Biochemist: The target is a protein kinase domain-containing protein from rosids, possibly just one domain: MEWIRGKEIGRGSFATIYTAKSTSPSSHLPPLVAVKASESGYSDSLKNEKQVIDQIGSCPQIIRCFGADHSVENGEKFYNLVLEYASGGTLADELKRNGGRLPEFDVQRHTKSVLRGLEFIHAKGFVHCDLKLQNVLVFADGAAKIADGAAKIADFGLAKKAGESDNTL

The starting binder is an antibody Fv: VH: QVKLVESGGGVVQPGRSLRLSCEASGFESVDSYEHWVRQAPGKGLEWVAVINIFSRIKYYADSVKGRFTISRDNSKNTVFMQMDSLRAEDTAVYYCHRVLKINGILFDYWGQGTLVTVSS VL: DIQMTQSPSTLSASVGDRVTITCRASQSDYVSVAWYQQKAGKAPKLLIYKTSKLYSGVPSRFSGSGSETDFTLTISSLQPDDVATYYCQQNYDGKLTFGQGTKVEIK

In silico complex, binder last:
């Protein structure tokens, strides 16, 4: 996969999310993607997220993963997870933009999309252990337009097989 | 701001068990890597185990795999290491060591260590 | 497993000398190291991370460089406070590997 790193659009403790532009038209990447990047030494969580996404598989209500690769930047090795870009940001962002409330139609539509995504995840034998507004992404054209509407579940870093537990305390 | 205090060290016979604790003051909402690193008398540093708080993924050095178990109690912000089937070569000062990032800035913390002596 | 080979084991130099400690990784797929200072009876302290970045509060006479498998820690002008054992460290997804250590003494 070939892409050029753009702006930072999110930051966790050990991973950072950027916009990125695809540079290979012959690839199956959209022109604009998101890249979740983690430095060498701190990338095990992101590699685990990739494995979970691969085991769950594709669903319209789940953020699509196009793959992973490595890069070396300023002498540092990064692990990069290439993801579907959500133009509307998070559901938390949408809520904030709308003064803490959403129109009932949007609430119903987003809830339906999330429940369909959860049904798919559960049918694959997984649970999402960190479902919150920050992990639901929105594909909207803008505040004044009909949104693309689909909320999608993201951030499977804590997801695990149903019934799976830690071996120790 | 974070302080790490180890406890649970002592003198034990080979084949016995000990449980080390590392208590941290601070918020656990920030992801971190929490290690145990040991140092035998007059020797260098040896990594023993790690837990990542966010993913809960654990790794162990080959020398302790199957005998030592790292765990965490999030309600007390405490990391434990259960050490079973102890051997003379496990005699060392055991440090807890934590690495975290806040707003892209790396923080590297060590406790002052707790001595474990395994002798017959 | 990766191994970190550090040299020299012991280094004796005069105050004001430039001191260089080297560290070699057994594999080239690790691209950065950290350097730690440990004084007798104390926990290690981080000096350098990401091969060349100075940790907060560390004197500017400390610097790090290197790439691929070969890394160096340099003390541009050795001071009495720099008497310690120095360790390089590589981190591969939470698995740490330390070098054997270099004891630095003043002549």

How does it sit?

Structural biologist: Every structure and outcome here is a computed prediction, not a laboratory measurement. Numbering is sequential along each chain; binder residues are marked heavy or light, and the rest are the target's.

Heavy Y33 lies against F14, Y42 and D44, while heavy K101 and light K50 form salt bridges with E39. Heavy CDR-H2 meets the helix at S45 and N48. Light D93 hydrogen-bonds to S43 and the D44 backbone, and pairs with K47.

Biochemist: What happens with heavy N103P + light D93L?

Structural biologist: The variant ranks far lower than its parent, the starting design. Heavy N103 only grazed R11, whereas light D93 held the start of the helix. No reliable pose emerges, and this pair alone cannot show which edit is responsible.

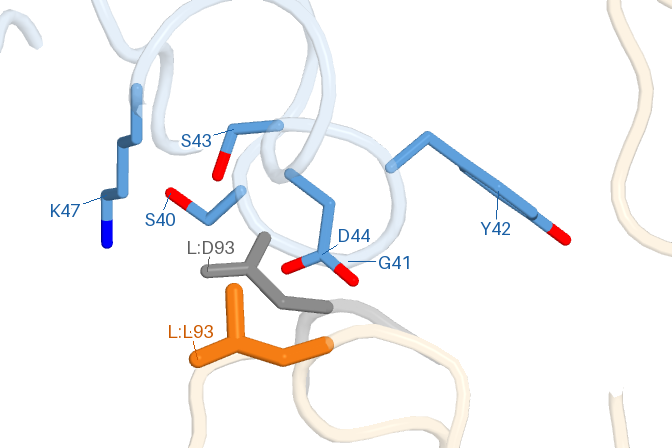
Light D93L near S43, D44 and K47, with the old side chain gray, the new one orange and target residues blue. Throughout, dashed lines are the polar contacts of just the one model drawn; the text counts only contacts that most of the models share.

Biochemist: And heavy S55T + R56G?

Structural biologist: The ranking holds about level, so the parent stays. A hydrogen bond to S45 and a salt bridge to D166 give way to glancing contacts, suggesting that neither is essential.

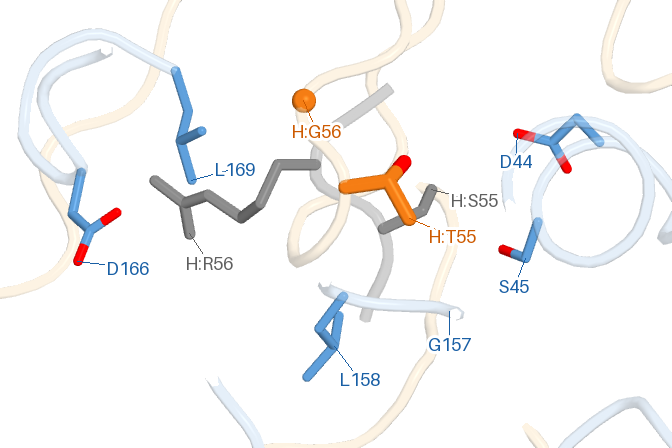
Heavy S55T + R56G near S45, L158 and D166.

Biochemist: What about light D93L alone?

Structural biologist: It is predicted to destabilize the complex greatly, leaving no dependable pose. Leucine's side chain can neither accept hydrogen bonds from the helix backbone nor pair with K47. That probably outweighs any relief from repulsion by D44.

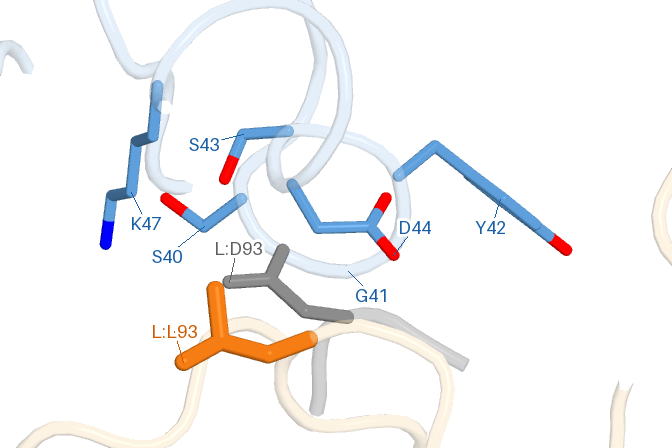
Light D93L beside S43, D44 and K47.

Biochemist: How does heavy D31S + I57Q + K101W + light N91T fare?

Structural biologist: It ranks far lower. The original residues touched S13, F14, E39, G41 and N48; their replacements cannot be placed with confidence. Trading heavy K101's salt bridge to E39 for a bulky neutral ring may hurt, but that edit is not isolated.

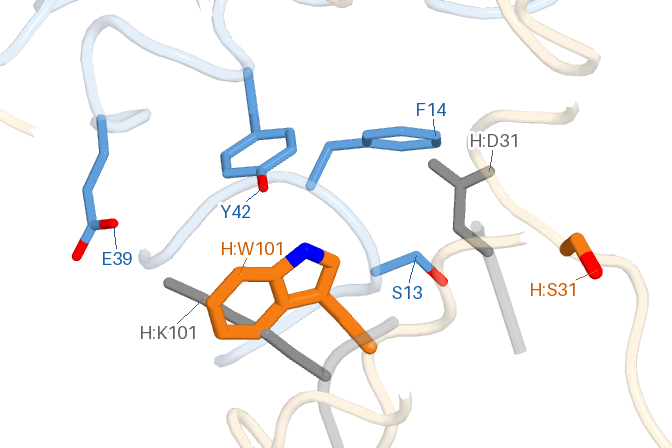
Heavy K101W + D31S near S13, F14 and E39.

Biochemist: And heavy E34D + S55T + F107K + light Y92V?

Structural biologist: The modelled interaction gets stronger, and this becomes the parent. Heavy T55 rests against S45 without serine's hydrogen bond, light V92 skims S40 and G41, and heavy positions 34 and 107 make no steady contact before or after. Light Y30 gains a backbone hydrogen bond with K77, which may help, though no single edit can take credit.

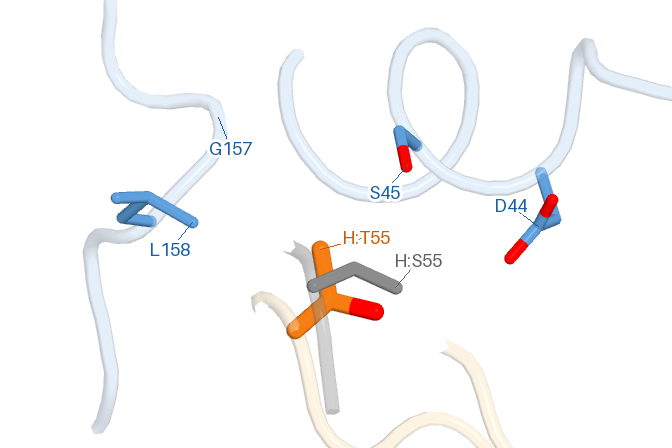
Heavy S55T near D44, S45 and L158.

Biochemist: What does heavy L100Q + light K53R do?

Structural biologist: It ranks higher, and both edits carry forward. Heavy position 100 still just brushes F14, and light position 53 still lacks a steady partner. Elsewhere, heavy I57 meets D44 and light N91 bonds to the G41 backbone, while light D93 loses hydrogen bonds to S40 and S43. The benefit may be indirect.

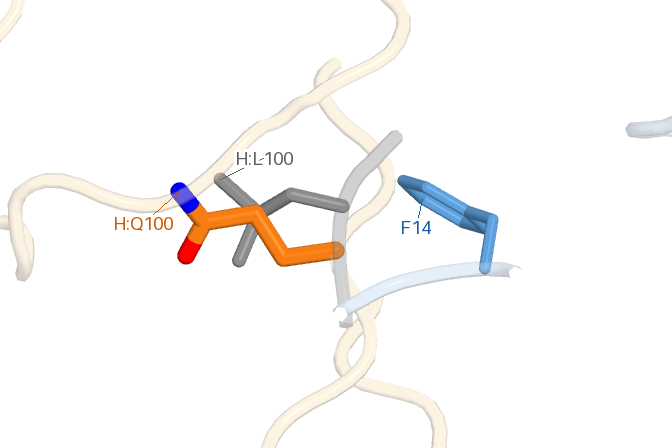
Heavy L100Q beside F14.

Biochemist: What about heavy F54W + T55V + light D93N + G94T?

Structural biologist: The modelled interaction gets much weaker. Light N93 replaces the K47 salt bridge with a hydrogen bond, while the other edited positions keep their contacts. Heavy Y33 also loses its hydrogen bonds to Y42 and D44. Either the missing charge or that disturbance could contribute.

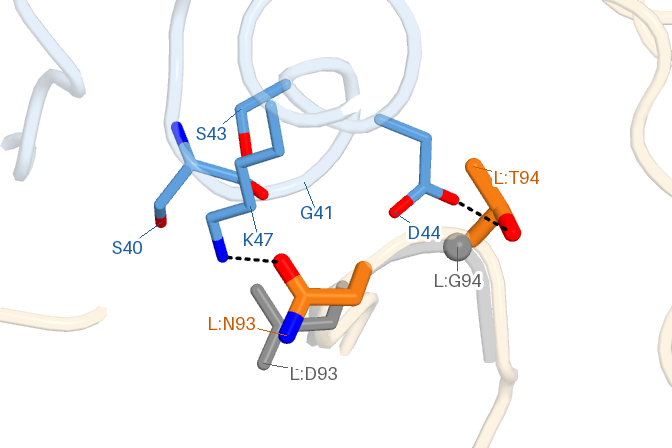
Light D93N + G94T near G41, D44 and K47.

Biochemist: And light V31T + S32P?

Structural biologist: It ranks about the same and is not kept. In CDR-L1, threonine stays peripheral, while proline sits more fully against E76. Light K50 gains a salt bridge to E76, but light N91 loses its bond to G41, so the changes may cancel.

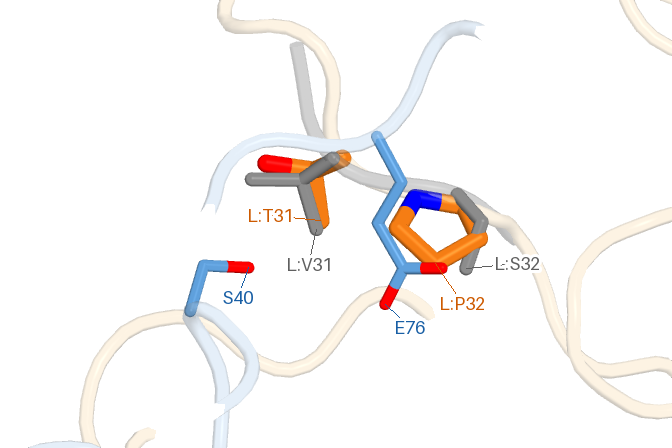
Light V31T + S32P near S40 and E76.

Biochemist: What comes of light D29V?

Structural biologist: This edit is predicted to stabilize the complex and joins the parent. Aspartate only grazed K77, and valine has no steady contact, so local contacts do not explain the gain. The pose may adjust: heavy D31 now bonds to S45, heavy N52 meets D44, and heavy Y33 switches from D44's side chain to its backbone.

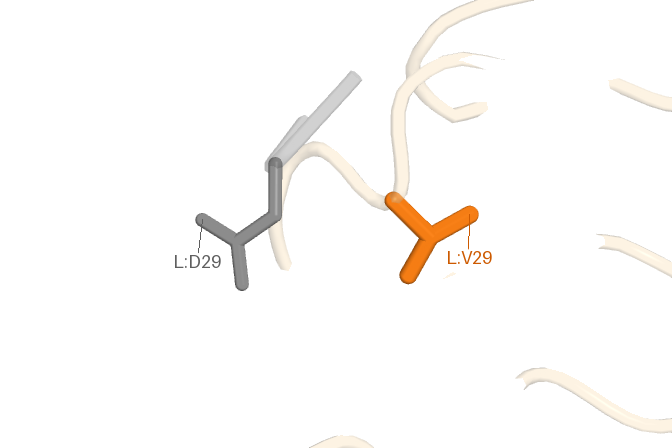
Light D29V, with the old binder laid onto the new pose and no target residue close enough to draw.

Biochemist: And heavy I57G?

Structural biologist: The ranking hardly moves, and the parent stays. Glycine gives up most of isoleucine's contact with D44, and heavy Y59 loses its hydrogen bond there. Both appear dispensable in this setting.

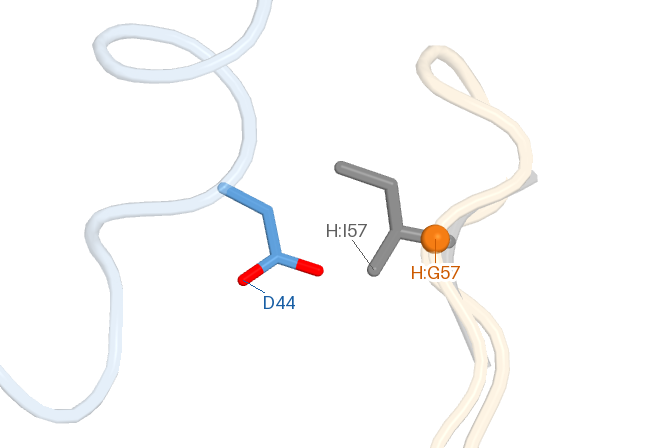
Heavy I57G beside D44.

Biochemist: How about heavy F54A + R56G?

Structural biologist: The modelled interaction is essentially unchanged, so neither edit is kept. The small replacements surrender packing against L158 and the D166 salt bridge, while heavy D31 shifts toward S13. This edge of CDR-H2 again seems to contribute little.

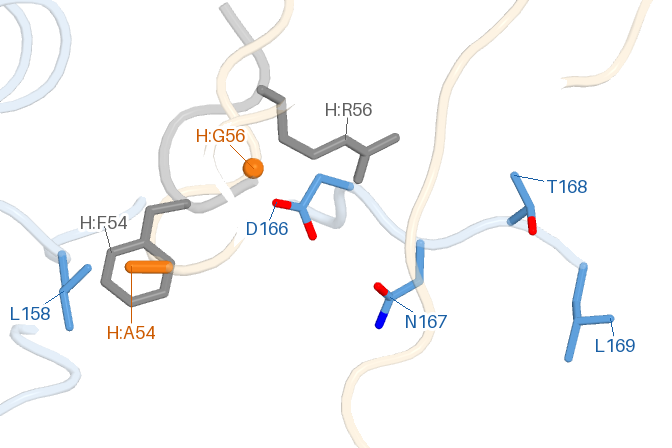
Heavy F54A + R56G near L158 and D166.

Biochemist: And heavy F54L + V99Q + G104R + light Y30W?

Structural biologist: That variant ranks lower. Heavy L54 leaves L158, and heavy Q99 swaps nonpolar packing against Y42 for a hydrogen bond. Heavy R104 pairs with E8 but approaches the positive R11, while light W30 preserves contact with V72 and K77. Charge repulsion or burying a polar group might outweigh the new bonds.

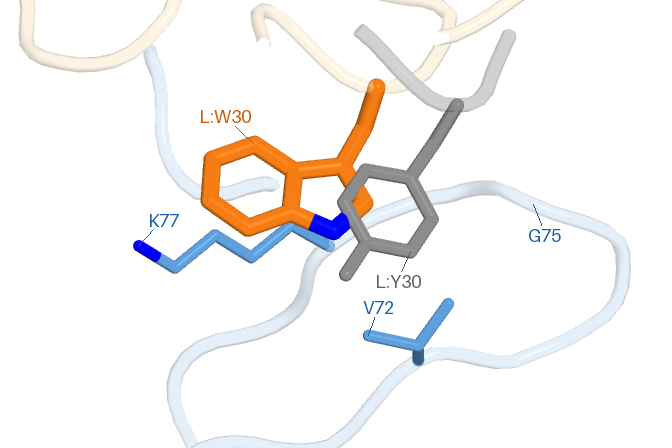
Light Y30W near V72, G75 and K77.

Biochemist: What happens with heavy Y33R + T55N?

Structural biologist: It ranks level with the parent, which stays. Heavy R33 retains the packing against F14 and Y42 and the bond to Y42's backbone, and forms a salt bridge with D44. Heavy N55 trades packing for a hydrogen bond to S45. Arginine's long stem and donor tip can apparently stand in for tyrosine.

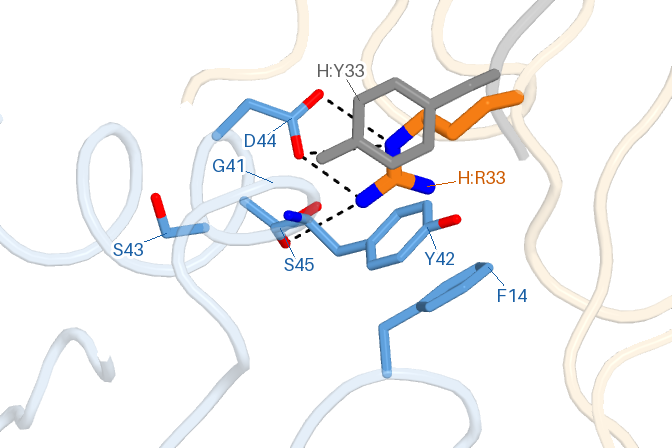
Heavy Y33R near F14, Y42 and D44.

Biochemist: And heavy Y59L + light Y30T?

Structural biologist: The pair is predicted to destabilize the complex. Leucine loses the hydrogen bond to D44, and threonine reaches V72 but no longer K77. Since that D44 bond vanished harmlessly with heavy I57G, the missing light-chain ring is a plausible cause, though not an isolated one.

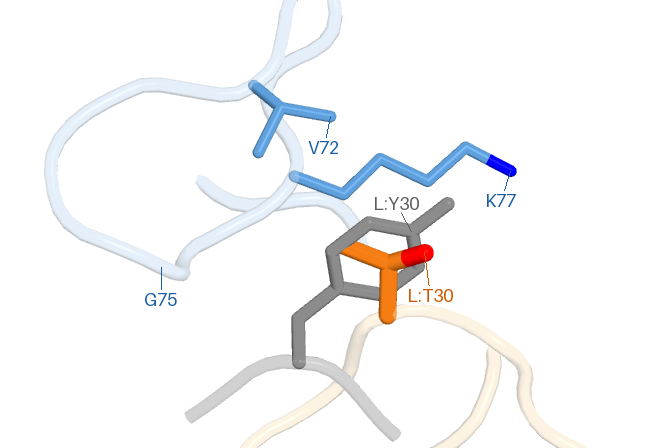
Light Y30T near V72, G75 and K77.

Biochemist: What about heavy Y33F + light G94K?

Structural biologist: The modelled interaction gets weaker. Phenylalanine keeps the packing but lacks the hydroxyl that bonded to the Y42 and D44 backbone. Light K94 brushes D44 where glycine skimmed G41, and nearby light V92 loses its backbone bond with G41. Either edit could be responsible.

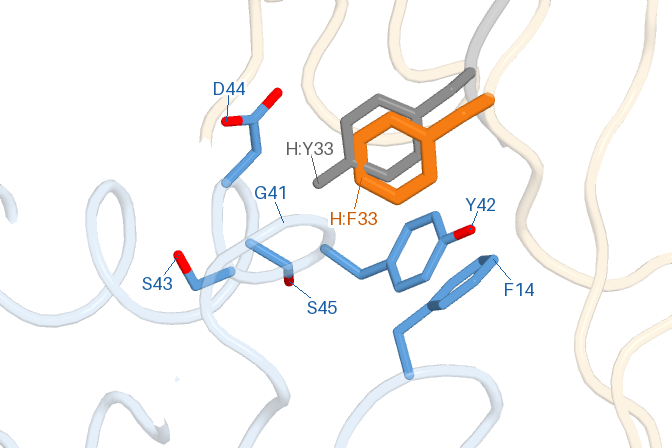
Heavy Y33F near F14, Y42 and D44.

Biochemist: Which design is best overall?

Structural biologist: The one carrying heavy E34D + S55T + L100Q + F107K and light D29V + K53R + Y92V. It ranks far higher than the start, with a confidently predicted interface: VH: QVKLVESGGGVVQPGRSLRLSCEASGFESVDSYDHWVRQAPGKGLEWVAVINIFTRIKYYADSVKGRFTISRDNSKNTVFMQMDSLRAEDTAVYYCHRVQKINGILKDYWGQGTLVTVSS VL: DIQMTQSPSTLSASVGDRVTITCRASQSVYVSVAWYQQKAGKAPKLLIYKTSRLYSGVPSRFSGSGSETDFTLTISSLQPDDVATYYCQQNVDGKLTFGQGTKVEIK

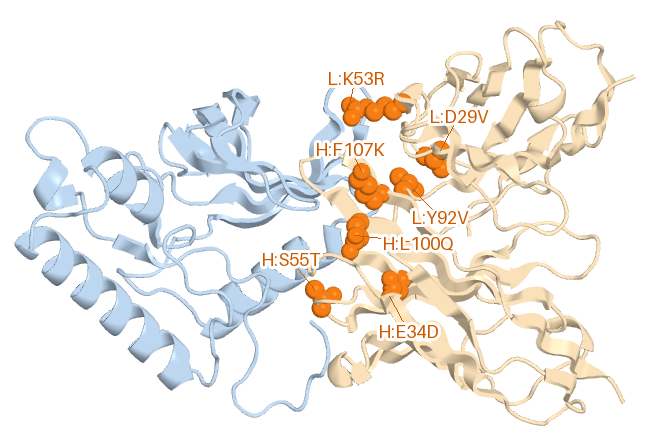
The final complex, with the target pale blue, the binder pale orange and side chains that differ from the start as orange spheres.

Biochemist: So what does this target want from a binder?

Structural biologist: The predictions favor a grip on F14 and the stretch from E39 to K47. Heavy position 33 appears to need a large side chain that both packs and donates a hydrogen bond to Y42's backbone, as tyrosine and arginine do. Aspartate is favored at light position 93, although its early contacts are not prominent in the final pose.

Less directly, they favor lysines facing E39 at heavy 101 and light 50, a nonpolar heavy 99 against Y42, and an aromatic light 30 against V72 and K77. Valine outranks aspartate at light 29 without steadily touching the target, while heavy 54, 56 and 57 tolerate small residues.

The clearest thing to avoid is leucine at light 93. Removing the donor at heavy 33, shrinking light 30, enlarging light G94 or placing positive charge beside R11 also looks risky, though that evidence comes from combined edits.